The starting design is a 119-residue nanobody (VHH) that rests its three CDR loops on the strands and adjoining loops of a MORN repeat protein from a Bacteroidota bacterium. All structures and outcomes here are computed predictions, untested by experiment.

Target: MKKISIFIFFFAFNISVNAQTSSTSTSKTGCVVGDCIGMTGKYLFENGDKYNGEWVNGLRNGYGRYDYHTGEWYLGDFKNDTIAGQGNYRLLDGSWISGKWSNYILVAPGKETDPKYLNYKIPVMAKKSEVK

Starting nanobody: QVKLQESGGGLVQPGGSLRLSCASSVPLLRFIAMGWYRQAPGKQRELVAGIKSSGRTNYADSVKGRFTISRDDAKNTVFLQMNSLTTEDTAVYYCNALQVTRSGLKEYWGQGTQVTVSS

Structure prediction before any mutation:
């Protein structure tokens, strides 16, 4: 289990960030909204991470939002399950690291992100009518 | 593997100066942020200064105007210039770096360097 020290890393965790609060919800994991193969869909990971965005061949690809269970999140481009392209990484202190990414590495820092990126919305796919 | 190595600590009189260095075994562009933390005996580790990949810096209120963080990407090194030191600055100083990974932020820590401010 990888621990990020809440009291020690001020830039990312400037606010008292509790270790993961145990969720009392037994949410289903996997593709929970839309289509997580070749369209737009929301996927819940077993570790509590979430992805909501575009997919190609069952991989995150295109525009999307990835929420880490630790509270950080990324909004921007993905390529084959990696952070790649233009995007914004939100730190727990409310700041952003923005620019061009390649395989999780920021390779060209951008200008500080306008708060408008906080209004990201992904189209909701129509629910199929299915019984258990 | 990523390694961070601090240097430049030591004994200094009040009012004096020290410059700490943190050498990285990998290019600094790997990290979205780096910083210096300190821990005095019996106290919690606290952030002293940080620098993001954008070049933005921030400082603890107790060190603003006295300490300066900087980086030299060609040398894979982050510095902490400490001026006007007081006995309250006595602590072990740690270098820290953050890397974005598939599973979130990964922290790297140095082993620390002792700074002692004493007459």
């Amino acid at each position: 289990m990888k621990k990020i020290s809440i009291f020690i890393f001020f830039f990312a965790f400037n606010i008292s960030v509790n270790a993961q609060t145990s969720s009392t919800s037994t949410s289903k994991t996997g593709c929970v909204v839309g289509d997580c193969i070749g369209m737009t869909g929301k996927y819940l990971f077993e570790n509590g991470d979430k992805y909501n965005g575009e997919w190609v061949n069952g991989l995150r690809n295109g525009y999307g939002r990835y929420d880490y269970h630790t509270g950080e999140w990324y909004l921007g481009d993905f390529k084959n399950d990696t952070i790649a392209g233009q995007g914004n990484y939100r730190l727990l202190d409310g700041s952003w690291i923005s620019g061009k990414w390649s395989n999780y590495i920021l390779v060209a820092p951008g200008k500080e992100t306008d708060p408008k990126y906080l209004n990201y919305k992904i189209p909701v796919m129509a629910k199929k009518s299915e019984v258990k | 593997q990523v390694k961070l190595q601090e240097s430049g600590g030591g004994l200094v009189q009040p009012g004096g100066s020290l410059r700490l260095s943190c050498a990285s075994s990998v290019p600094l562009l790997r990290f979205i942020a780096m910083g210096w933390y300190r821990q005095a005996p019996g106290k919690q580790r606290e952030l002293v200064a940080g620098i993001k990949s954008s070049g933005r810096t921030n400082y603890a209120d107790s060190v603003k105007g006295r300490f300066t963080i900087s980086r030299d990407d060609a040398k894979n090194t982050v510095f902490l210039q400490m001026n006007s030191l007081t006995t309250e600055d006595t602590a072990v100083y740690y270098c820290n770096a953050l890397q974005v990974t598939r599973s979130g932020l990964k922290e790297y820590w140095g082993q620390g360097t002792q700074v002692t401010v004493s007459s």

Numbering is sequential along each chain and follows no antibody scheme. In CDR1, Ile32 lies against target Ile97 and Trp101. In CDR2, Lys52 and Arg56 form salt bridges with target Asp93 and Glu112, respectively. In CDR3, Val100, Arg102 and Leu105 cover a largely aromatic patch around target Tyr89 and Tyr104, while binder Thr101 makes a backbone hydrogen bond to target Tyr68. Each mutant is made from, and compared with, the parent sequence, meaning the best nanobody so far.

## Position 33

Alanine 33, a CDR1 residue with no lasting target contact, changes to threonine. The mutant ranks worse and has no reliable pose. The contacts do not explain why.

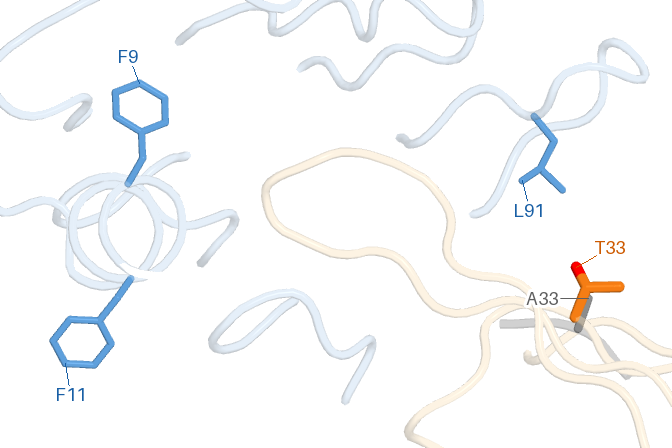
Alanine 33 (gray) to threonine (orange), with target Phe9, Phe11 and Leu91 (blue). Only one of the repeated predictions is pictured each time, with dashes for its possible hydrogen bonds; only those that persist from model to model count as bonds in the text.

## Position 102

Arginine 102 to threonine replaces a residue that leans on target Tyr104 and hydrogen-bonds to the backbone of target Asp81, close to the like charge of target Arg60. The result is a large predicted loss, with no convincing placement. Arginine's reach probably outweighs any repulsion.

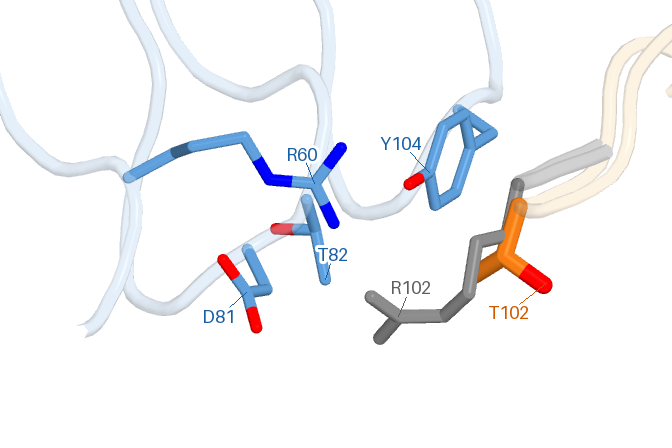
Arginine 102 to threonine, with target Arg60, Asp81 and Tyr104.

## Positions 102 and 104

Arginine 102 to tyrosine, beside target Tyr104, comes with glycine 104 to aspartate, where the glycine grazes target Tyr68 and Tyr89. The pair ranks far worse, and its pose is uncertain. Either losing the arginine or adding a carboxylate beside aromatic rings could be responsible.

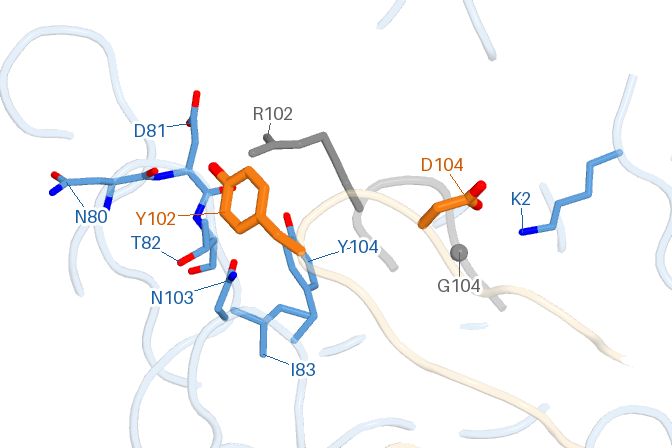
Arginine 102 to tyrosine and glycine 104 to aspartate, overlaid on the earlier pose, with target Asp81, Ile83 and Tyr104.

## Isoleucine at 102

Arginine 102 to isoleucine puts a branched hydrocarbon at the contact with target Asp81 and Tyr104. It is predicted to be deleterious, and no dependable pose emerges. The loss is smaller than with threonine, suggesting that hydrophobicity replaces only part of what arginine offers.

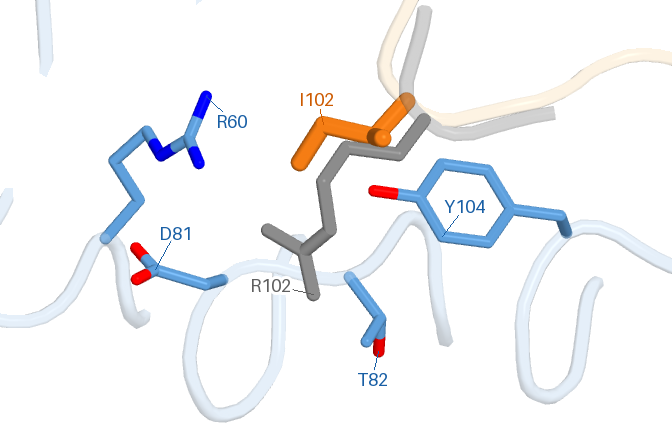
Arginine 102 to isoleucine, with target Arg60, Asp81 and Tyr104.

## Positions 33 and 98

Alanine 33 to valine and leucine 98 to isoleucine alter two residues that do not consistently touch the target. Together they are predicted to be neutral and are not kept. Neither new side chain finds a steady partner, which may explain the tie, although the pose shifts and binder Lys52 moves its salt bridge from target Asp93 to Glu112.

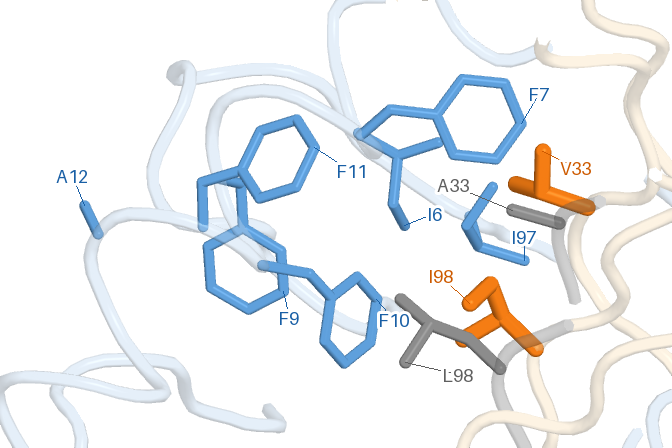
Alanine 33 to valine and leucine 98 to isoleucine, with target Phe9, Phe10, Phe11 and Ile97.

## Position 104

Glycine 104, lightly brushing target Tyr68 and Tyr89, becomes threonine. This mutant underperforms heavily in silico and cannot be placed with confidence. CDR3 may lack room for a side chain here, or need backbone angles that glycine adopts most easily.

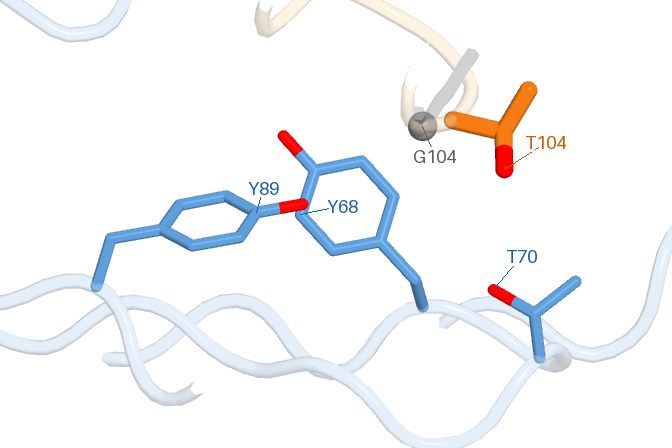
Glycine 104 to threonine, with target Tyr68, Thr70 and Tyr89.

## Positions 56 and 96

Arginine 56 to threonine replaces the salt-bridge partner of target Glu112, while asparagine 96 to valine changes a CDR3 residue with no stable contact. The pair gives a predicted gain and becomes the parent sequence.

In a shifted pose, binder Val96 meets target Phe7 and Phe10, and binder Ala33 and Leu47 reach target Phe10 and Phe11, respectively. Binder Thr56 has no steady partner, and binder Lys52 loses its bridge to target Asp93. Burying phenylalanines plausibly compensates for the lost charge pairs, but neither mutation can be credited alone.

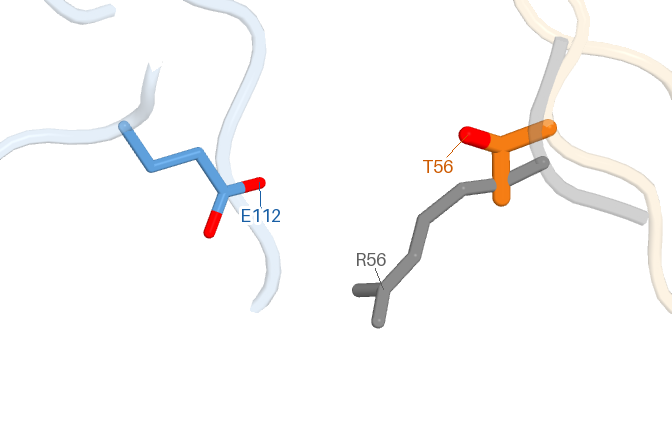
Arginine 56 to threonine, with target Glu112.

## Positions 33 and 102

Alanine 33 to threonine is paired with arginine 102 to serine. The alanine now touches target Phe10 and Phe11, and the arginine lies on target Tyr104, near Arg60. The mutant ranks worse. Binder Ser102 keeps the tyrosine contact, but Thr33 only skims target Leu91 as the pose moves, and binder Leu47 and Asn58 leave target Phe11. Reduced phenylalanine packing may contribute.

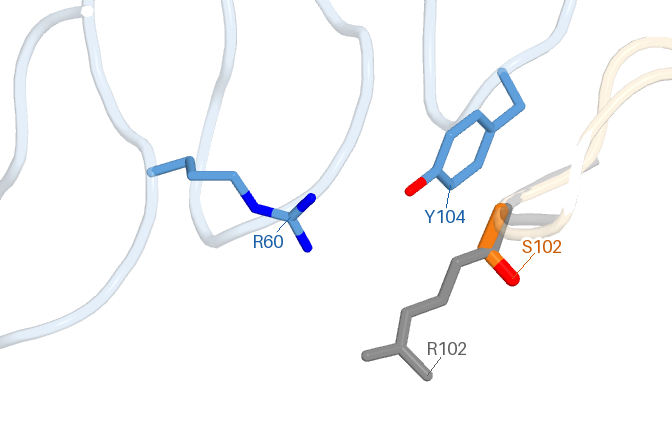
Arginine 102 to serine, with target Arg60 and Tyr104.

## Position 58

Asparagine 58 to phenylalanine changes a CDR2 residue resting on target Phe11. A predicted loss follows. The ring settles on target Asn14 instead, and binder Ala33 loses target Phe10, although binder Arg30 gains target Ile105. A polar amide is probably a poor partner for the added ring.

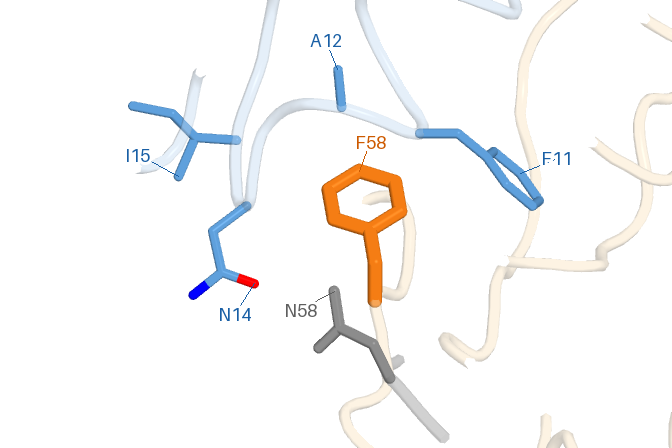
Asparagine 58 to phenylalanine, with target Phe11 and Asn14.

## Position 105

Leucine 105, nestled against target Glu72, Tyr89 and Leu91, changes to phenylalanine. The mutation is predicted to be strongly deleterious and leaves the pose unresolved. Both side chains are hydrophobic, so the ring's size and flat shape are the likelier problem.

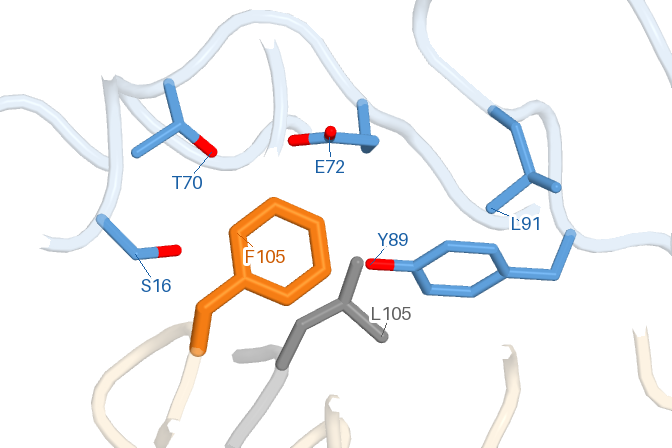
Leucine 105 to phenylalanine, with target Glu72, Tyr89 and Leu91.

## Positions 33 and 100

Alanine 33 to valine, at target Phe10 and Phe11, accompanies valine 100 to threonine, at target Tyr89, Trp101 and Tyr104. The mutant underperforms in silico.

Binder Val33 retains only target Phe10, and binder Thr100 trades packing on target Tyr104 for a hydrogen bond to its backbone. Despite new contacts elsewhere in CDR1 and CDR2, binder Leu47 and Leu105 lose target Phe11 and Leu91, respectively. Burying a hydroxyl among aromatics may be costly, though the two mutations' effects cannot be separated.

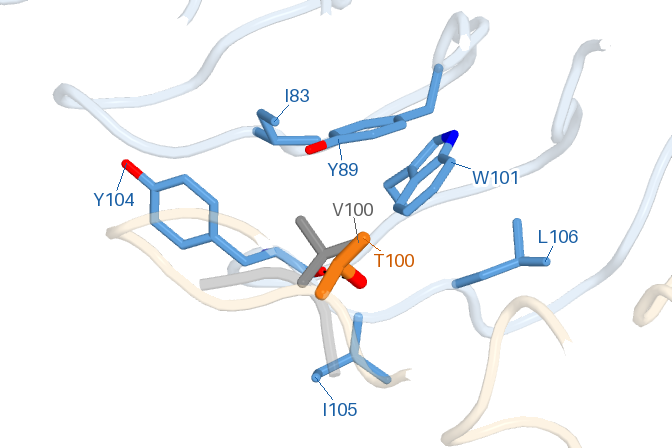
Valine 100 to threonine, with target Tyr89, Trp101 and Tyr104.

## Position 32

Isoleucine 32 to proline alters the CDR1 contact with target Ile97 and Trp101. The mutant ranks far better and is the new parent sequence.

The proline sits against target Ile97 and Leu106, and binder Leu29 gains target Ile105. Binder Lys52 exchanges packing on target Ile97 for a hydrogen bond to target Ser95, while binder Leu47 and Asn58 release target Phe11. Proline restricts the backbone and may hold CDR1 in a shape that suits these hydrophobic strand residues.

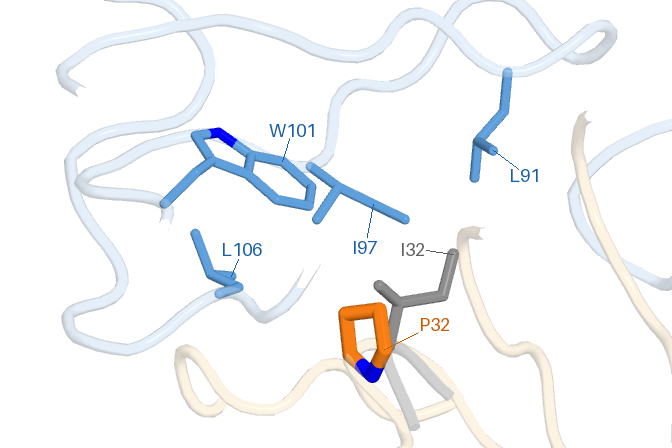
Isoleucine 32 to proline, with target Ile97, Trp101 and Leu106.

## Position 98

Leucine 98 to glycine removes a side chain that now contacts target Phe9 and Leu91. The mutant outperforms the parent sequence in silico and replaces it.

The glycine has no persistent contact, but the pose adjusts. Binder Leu105 gains backbone hydrogen bonds to target Glu72 and Tyr89, while giving up packing on the glutamate. Binder Lys52 returns to target Ile97, and binder Tyr37 and Lys52 lose hydrogen bonds to the target backbone. Extra room or flexibility probably lets CDR3 settle against the strands.

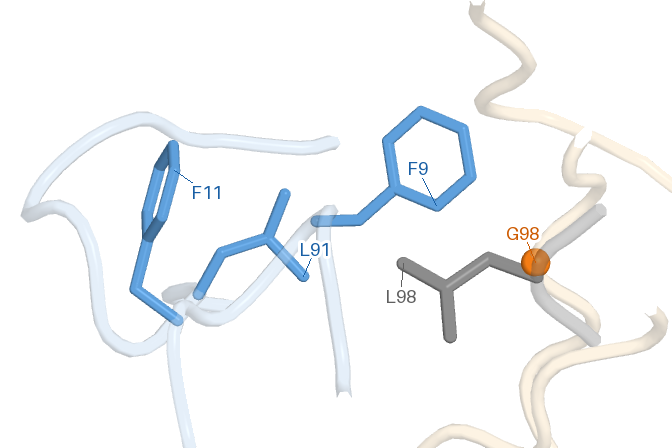
Leucine 98 to glycine, with target Phe9, Phe11 and Leu91.

## Positions 96 and 102

Valine 96, by now without a regular target contact, reverts to asparagine, and arginine 102, still on target Tyr104, changes to serine. The predicted loss is large. The nanobody adopts a different pose, with its Asn96 unengaged and its Ser102 making a backbone hydrogen bond to target Arg65. Losing the tyrosine contact may matter, but this pair cannot establish that.

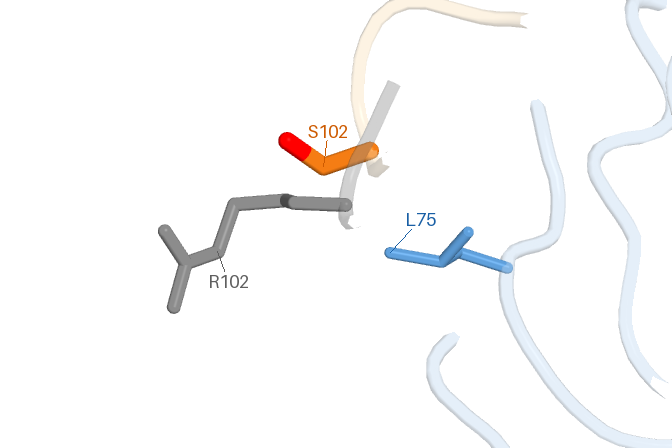
Arginine 102 to serine, with the old binder overlaid on the new pose and target Leu75 drawn.

## Serine at 102

Arginine 102 to serine now comes alone, at the same contact with target Tyr104. It ranks far worse, with no well-defined pose. This mutation is therefore enough for a large predicted loss in this parent sequence, probably because serine is too short to cover the ring as arginine does.

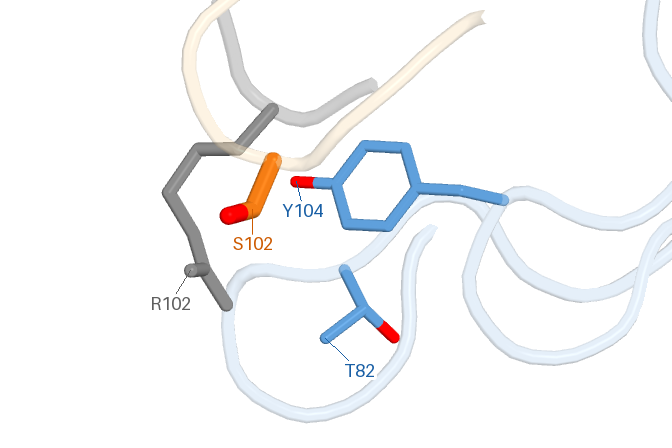
Arginine 102 to serine, overlaid on the earlier pose, with target Thr82 and Tyr104.

## Position 96

Valine 96 to tryptophan enlarges a residue with no steady hold on the target. The mutation is predicted to be neutral and is not carried forward. The pose shifts, but the tryptophan also finds no lasting partner, suggesting that this position now contributes little directly.

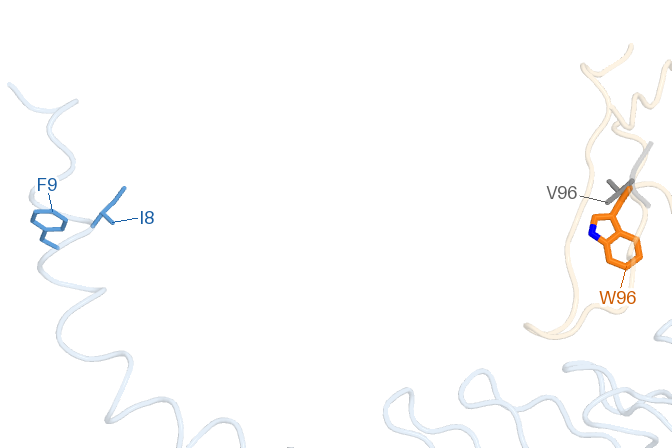
Valine 96 to tryptophan, with target Ile8 and Phe9.

## What the predictions favor

The best design combines isoleucine 32 to proline, arginine 56 to threonine, asparagine 96 to valine and leucine 98 to glycine. It ranks far better than the start, and its interface is predicted with confidence.

Final nanobody: QVKLQESGGGLVQPGGSLRLSCASSVPLLRFPAMGWYRQAPGKQRELVAGIKSSGTTNYADSVKGRFTISRDDAKNTVFLQMNSLTTEDTAVYYCVAGQVTRSGLKEYWGQGTQVTVSS

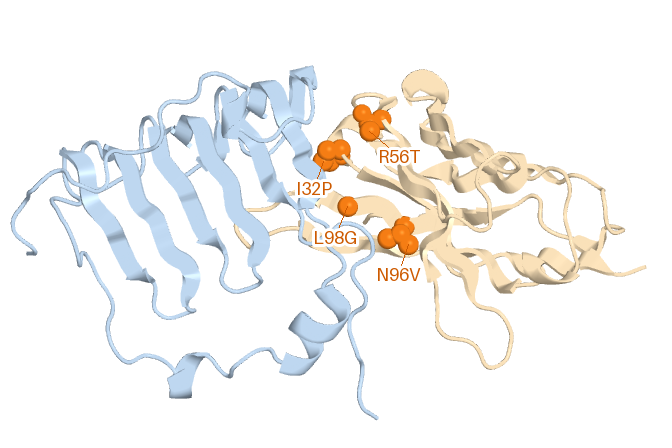
The final complex, with the target pale blue, the binder pale orange and side chains that differ from the start as orange spheres.

The predictions favor a CDR3 fitted closely to the target's aromatic surface. It needs a small hydrophobic residue such as Val100 against target Tyr89 and Trp101, the long Arg102 on target Tyr104, and aliphatic Leu105 against target Phe10 and Leu91. Binder Thr101 and Leu105 add backbone hydrogen bonds to target Tyr68, Glu72 and Tyr89. Glycine is preferred at binder positions 98 and 104, probably to allow that fit.

In CDR1, the favored residues are nonpolar, with rigid Pro32 on target Ile97 and Leu106, and binder Leu29 on target Ile105. CDR2 supplies hydrogen bonds, from Lys52 to target Ser95 and from its Ser54 and Thr56 to target Glu112. The starting salt bridges appear dispensable, and binder position 96 accepts either valine or tryptophan.

On the binder, the predictions argue against replacing Arg102, placing threonine at 33 or 104, or introducing phenylalanine at 58 or 105. A polar residue at 100 is also suspect, although that evidence comes only from a double mutant.